How does a small helical protein hold on to a surface that is both greasy and charged? That is the problem posed by this site on a bacterial 8-oxo-dGTP diphosphatase. Its strands put L73, W74 and L81 alongside acidic D71 and D72 and basic K75 and R84, with D123, Y124 and R127 on a helix nearby. Covering such a surface means displacing water from polar groups, which then need new partners.

Here is the target: MNPVKKVYAYVVRYVEGEPQILTLQPLENLSDLRVPRRILKNQEDTYSSVLQEVKDQTGIEEFEDMTFVTDDLWKSEDGNLYHRFFYRLVTADESGEVSDSDDFHMQWISREEQVPFQEGYGDYISRVF

And here is our starting design, a 63-residue minibinder that meets the site with helices 1 and 3: MMTAKEYRRLYRLVMHFLNNNRDLMTREEYRYWRRRIEEAKGGLLEVLEQLIREVRELMRRAQ

Every complex we will see is modelled, and every outcome is a prediction drawn from those models, not a measurement. Mutations are always in the binder. Each mutant is built on and compared with the best design so far, which we call the baseline.

## Mutant 1: E6T+N20Y

Per the model, E6T+N20Y probably impairs recognition of the target severely. Both positions are on helix 1, where E6 only grazes the target's N2, while N20 hydrogen-bonds to its T70 and D71 backbone. The mutant has no reliable placement. A bulky ring may not fit where the small amide sat, but we cannot separate the two mutations.

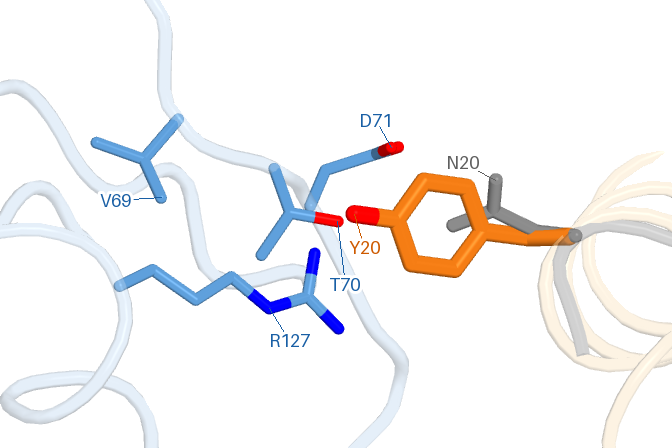
N20Y laid onto the baseline pose near V69, T70, D71 and R127, with the old side chain gray, the new one orange and target residues blue. Each close-up shows one of several predicted models, with close polar atoms joined by dashes; a bond that most other predictions lack is treated as absent in the text.

## Mutant 2: N20V+R56I

The model says N20V+R56I greatly weakens the interface. Valine cannot make N20's side-chain hydrogen bonds, and isoleucine, on helix 3, cannot reproduce R56's salt bridge with the target's D123. The complex becomes uncertain, and either loss could be responsible.

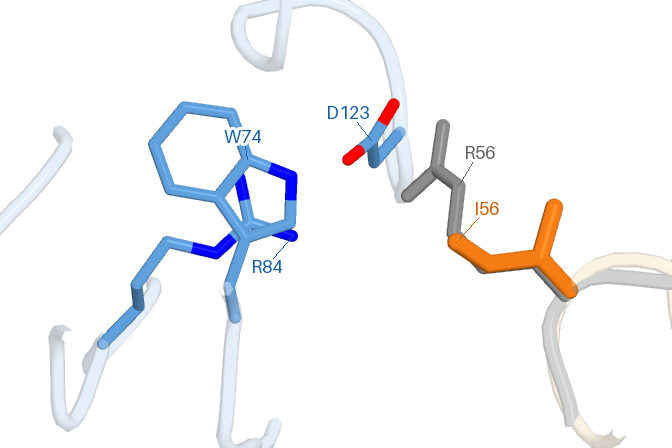
R56I laid onto the baseline pose, with target W74, R84 and D123.

## Mutant 3: R56Q

Modelling suggests that with R56Q alone, the binder loses much of its affinity. R56 lies near the target's R84, a like charge, so you might expect a neutral residue to help. Yet no dependable pose emerges, suggesting that the attraction to D123 outweighs that repulsion.

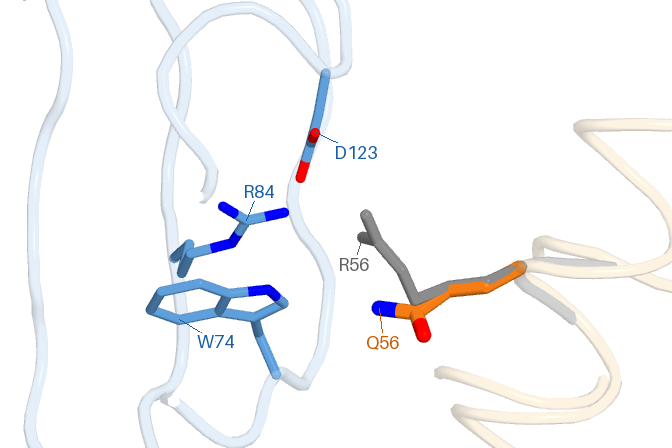
R56Q laid onto the baseline pose beside target W74, R84 and D123.

## Mutant 4: H16F+M59S

With H16F+M59S in place, the binder plausibly binds far worse, going by the prediction. Phenylalanine cannot keep H16's hydrogen bond to the target's D71, and serine is probably too short to rest against its Y124 as M59 does from helix 3. The pose is unresolved, and so is the share of each mutation.

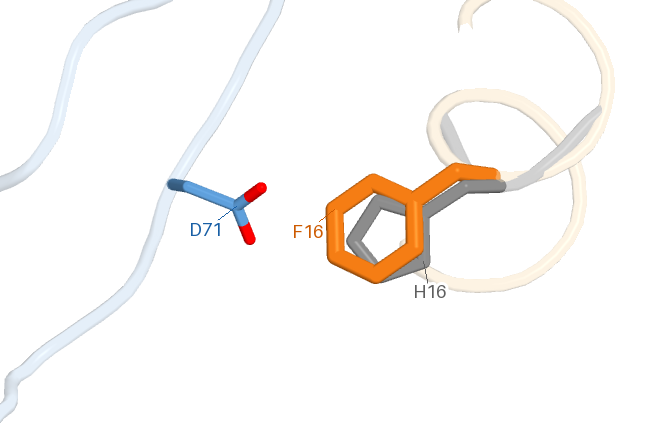
H16F laid onto the baseline pose next to target D71.

## Mutant 5: L10Y

With L10Y, the modelled binder appears to fall far below the baseline. L10, on helix 1, leans against the target's P3. Tyrosine is larger and has a polar tip, so it may be hard to accommodate in this arrangement, and the mutant finds no trustworthy pose.

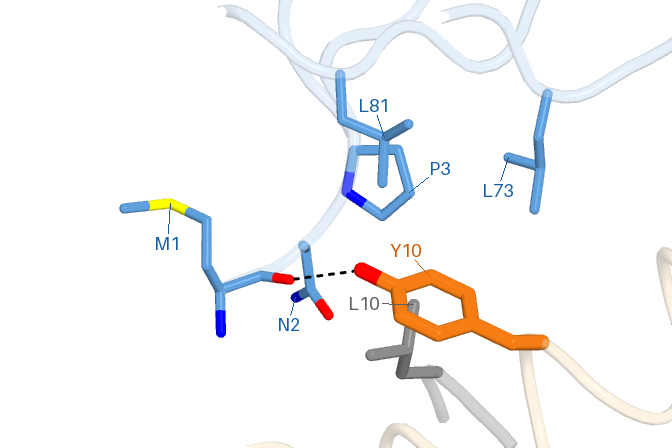
L10Y with target M1, N2, P3, L73 and L81.

## Mutant 6: A4P

Honestly, A4P looks like an improvement in the prediction. Neither residue makes steady contact with the target, so contacts don't explain it. Proline is often comfortable at the start of a helix and might steady helix 1, but that is conjecture. A4P joins the baseline.

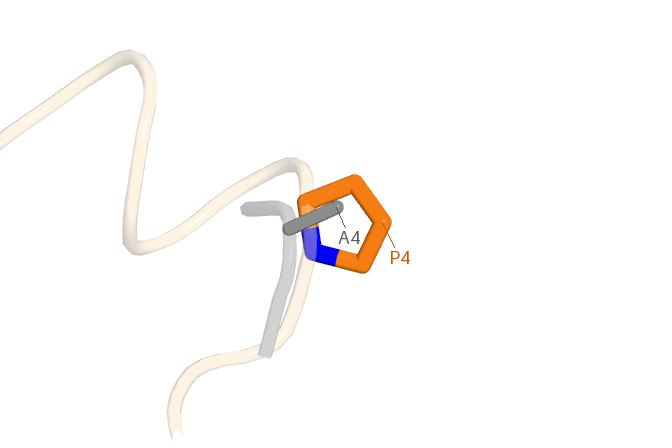
A4P, with no target residue close enough to draw.

## Mutant 7: R56Q

Per the model, R56Q on this new baseline probably does serious harm to recognition. R56 here lies against the target's W74 as well as pairing with D123. Glutamine is shorter and uncharged, and again the binder cannot be placed with confidence. The proline has not made the arginine dispensable.

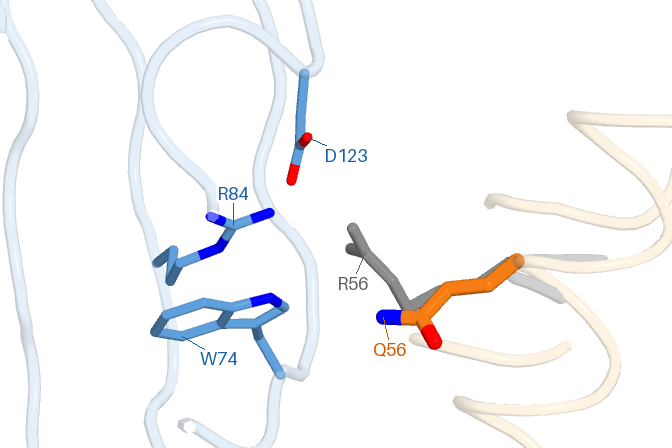
R56Q laid onto the A4P design's pose, with target W74, R84 and D123.

## Mutant 8: L10V+I52Q

The model says L10V+I52Q weakens the interface drastically. Valine shortens the side chain touching the target's P3, while glutamine puts an amide where I52, on helix 3, nestles against its L73 and W74. No convincing complex forms. Burying a polar group there could be costly, though this pair cannot establish that.

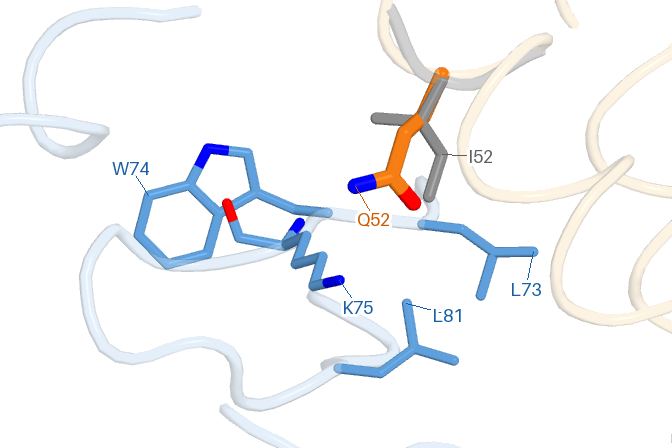
I52Q laid onto the baseline pose among target L73, W74, K75 and L81.

## Mutant 9: R9Y

Modelling suggests that R9Y costs the binder affinity. From helix 1, both arginine and tyrosine lie against the target's N2, so the contacts offer no clear reason. Arginine's charge or flexibility may suit this polar edge better than a rigid ring.

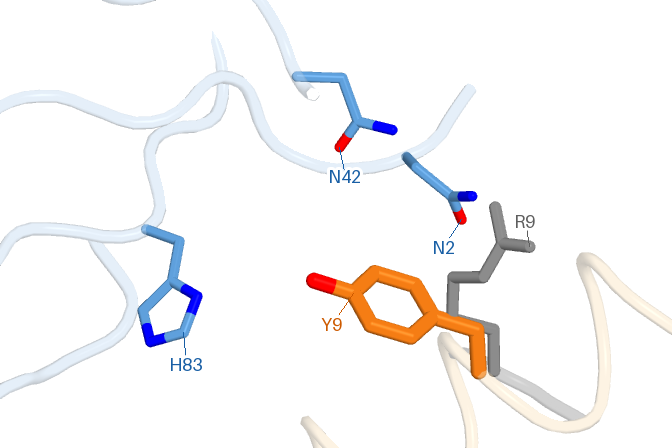
R9Y near target N2, N42 and H83.

## Mutant 10: R9G+L45I

With R9G+L45I, the binder is predicted to bind much worse. Glycine removes the side chain that meets the target's N2, and L45, on helix 3, only brushes its M1 and L81. The pose becomes doubtful. Both replacements are less helix-friendly than the originals, so either might unsettle the binder itself.

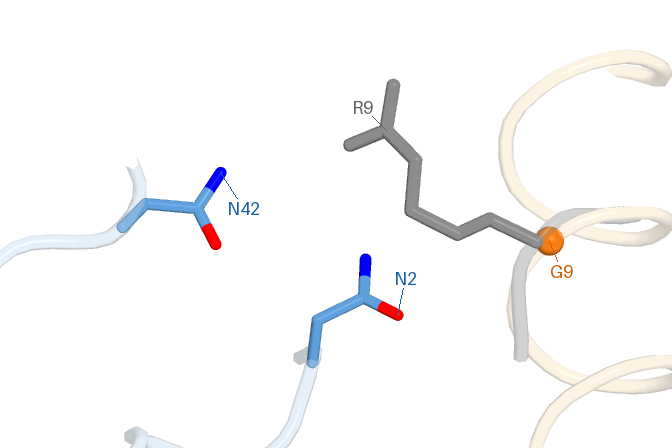
R9G laid onto the baseline pose near target N2 and N42.

## Mutant 11: N20S

With N20S, the binder appears in the model to trail the baseline by a wide margin. Serine can hydrogen-bond too, yet no reliable pose remains. Presumably polarity is not enough, and asparagine's reach and amide geometry are what fit the target's T70 and D71 backbone.

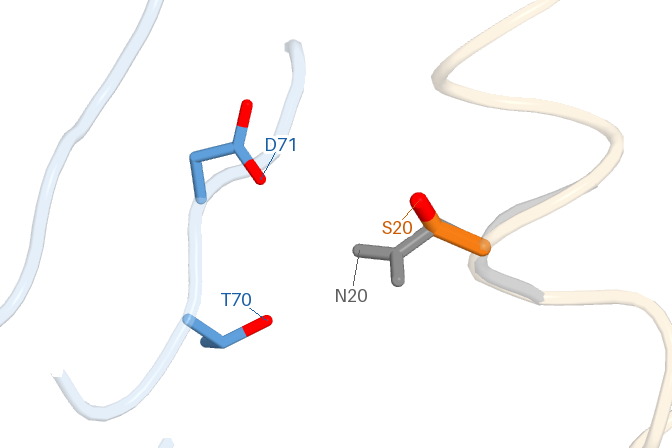
N20S laid onto the baseline pose beside target T70 and D71.

## Mutant 12: R9T+N20R

Frankly, the prediction for R9T+N20R looks like a big step backward. Threonine shortens the side chain at the target's N2, and arginine replaces the compact amide at its T70 and D71. A positive charge near an aspartate sounds attractive, but the complex is undefined. Arginine may be too long here, although R9T could also contribute.

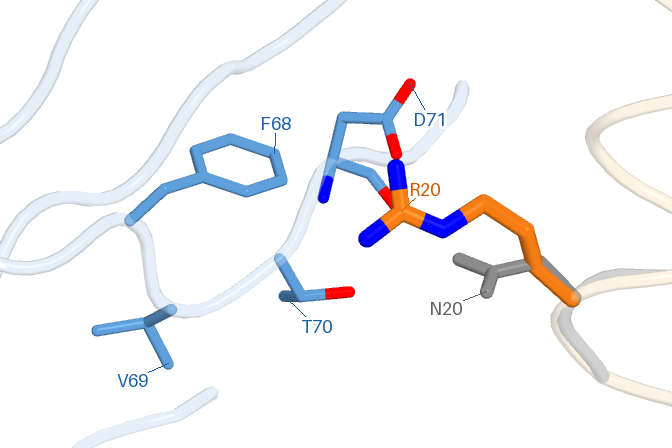
N20R laid onto the baseline pose, with target F68, V69, T70 and D71.

## Mutant 13: N21S

Per the model, N21S probably enhances recognition. Position 21, on helix 1, has no steady target contact before or after. Its neighbour N20, however, gives up the target's T70 and gains a hydrogen bond to D71, keeping its bond to that residue's backbone. The benefit may come through this adjustment, and we carry N21S forward.

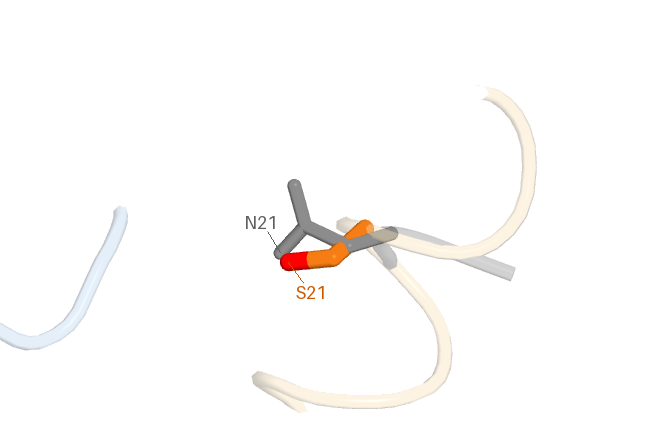
N21S, with no target residue within drawing range.

## Mutant 14: D23Y+M59R

The model says D23Y+M59R strengthens the interface. On helix 1, D23 had no steady partner, whereas Y23 hydrogen-bonds to the target's R127. M59 simply rested on the target's Y124. R59 hydrogen-bonds to that tyrosine, lies against D123 and forms salt bridges with D72 and D123, which plausibly offset the nearby positive charge of R84.

Now watch the binder's R56. It leaves the target's D123 and R84 for a salt bridge with E119 and a hydrogen bond to the K75 backbone, while the binder's L45 settles against M1. The arginines seem to divide the acidic residues between them. We cannot credit either mutation alone, and both enter the baseline.

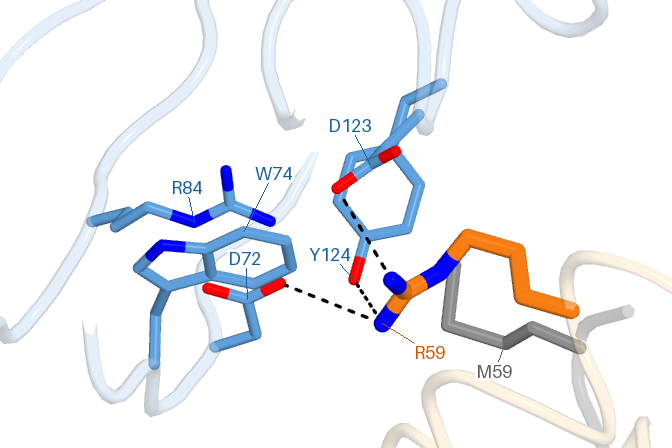
M59R among target D72, W74, R84, D123 and Y124.

## Mutant 15: R56Q

Modelling suggests that R56Q, in this setting, lowers affinity. Q56 still touches the target's W74 but loses E119 and the K75 backbone. Along the same helix, L48 loses contact with the target's L81, and E49 no longer nestles against K75. A pose survives this time, perhaps because the newer mutations supply other anchors.

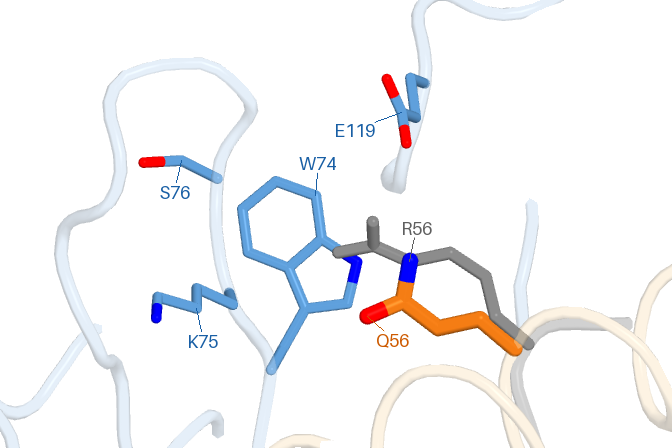
R56Q with target W74, K75, S76 and E119.

## Mutant 16: R56Q+E57R

With R56Q+E57R, weaker binding is again the prediction. Q56 keeps the target's W74 and the K75 backbone bond, but not the E119 salt bridge, and the same L48 and E49 contacts go. Position 57 has no steady target contact with either residue. Apparently a charge next door cannot stand in for one that reaches its partner.

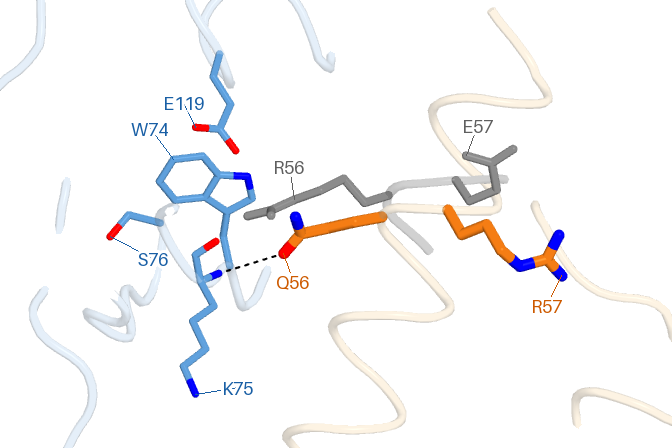
R56Q+E57R near target W74, K75, S76 and E119.

## Mutant 17: L10Y+E49D

With L10Y+E49D, the modelled binder appears to underperform the baseline. L10 by now has no steady contact, while Y10 hydrogen-bonds to the target's M1 backbone and touches P3, L73 and L81. On helix 3, the shorter D49 still touches the target's K75 but loses the salt bridge.

The whole pose also shifts. The binder's L13 trades P3 for D72, V14 meets L73 as F17 leaves it, and H16 gains a bond to the D71 backbone as N20 loses one to D71. The tyrosine may make room for itself at the expense of existing contacts, though E49D could account for the decline too.

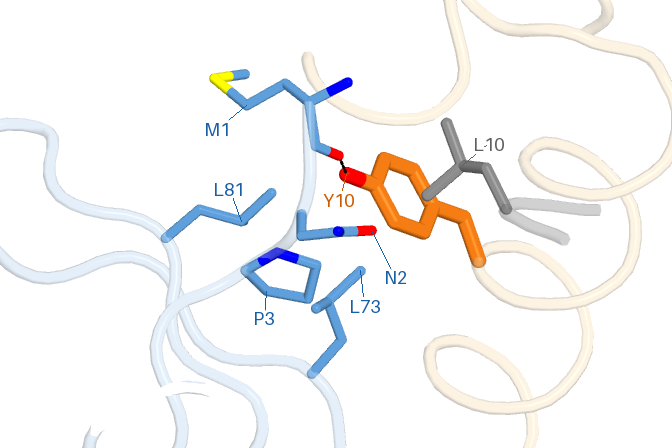
L10Y in the shifted complex, with target M1, N2, P3, L73 and L81.

## Mutant 18: F17D

Honestly, F17D looks like a major setback in the model. F17, on helix 1, covers the target's D72 and L73. Aspartate removes that nonpolar cover and would bring a negative charge up to D72, which may be why no credible pose is found.

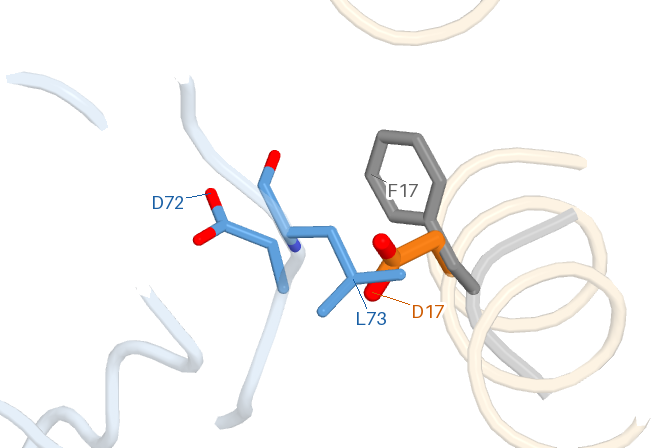
F17D laid onto the baseline pose against target D72 and L73.

## Mutant 19: L48P

Per the model, L48P probably impairs recognition profoundly. L48 fits against the target's L73 and L81, and the mutant has no well-defined placement. Proline offers less nonpolar surface and, within helix 3, interrupts backbone hydrogen bonding, so both fit and fold may suffer.

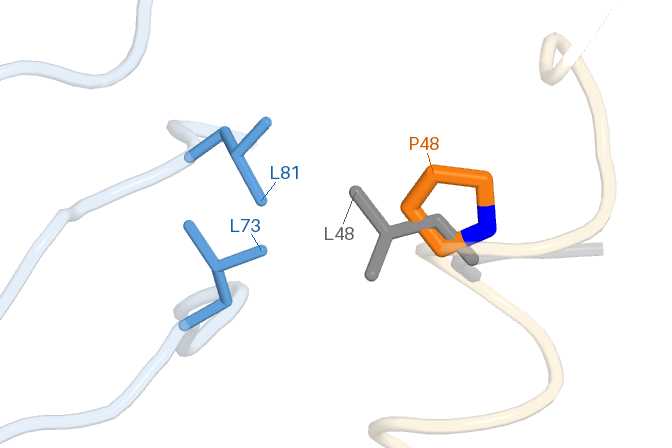
L48P with target L73 and L81.

## What this target wants

The best design carries A4P+N21S+D23Y+M59R. It is predicted to bind far better than the start, with a confidently modelled interface.

Here is its sequence: MMTPKEYRRLYRLVMHFLNNSRYLMTREEYRYWRRRIEEAKGGLLEVLEQLIREVRELRRRAQ

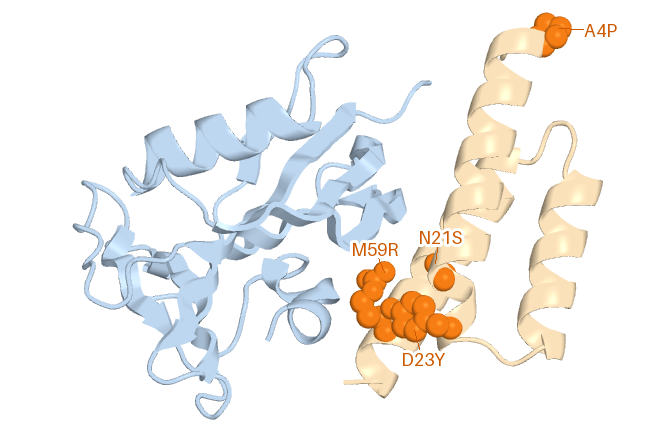
The final complex, with the target pale blue, the binder pale orange and side chains that differ from the start as orange spheres.

The predictions favor a nonpolar centre, with the binder's F17, L48 and I52 gathered around the target's L73 and reaching W74 and L81. The binder's L13 and L45 extend that cover to the target's P3 and M1.

Around this centre, they favor polar side chains of the right reach. The binder's H16 and N20 hydrogen-bond to the target's D71, and its E49 pairs with K75. Its long, positive R56 serves E119, and R59 serves D72 and D123. That last arginine arrived together with Y23, which bonds to the target's R127, so their support is joint. Away from direct contact, the binder's P4 and S21 are each favored too.

The clearest things to avoid, by these predictions, are glutamine for R56, serine for N20, an acid at 17, proline at 48 and tyrosine at 9 or 10. New contacts alone do not make a better design, so always ask what the rest of the interface gives up to make them.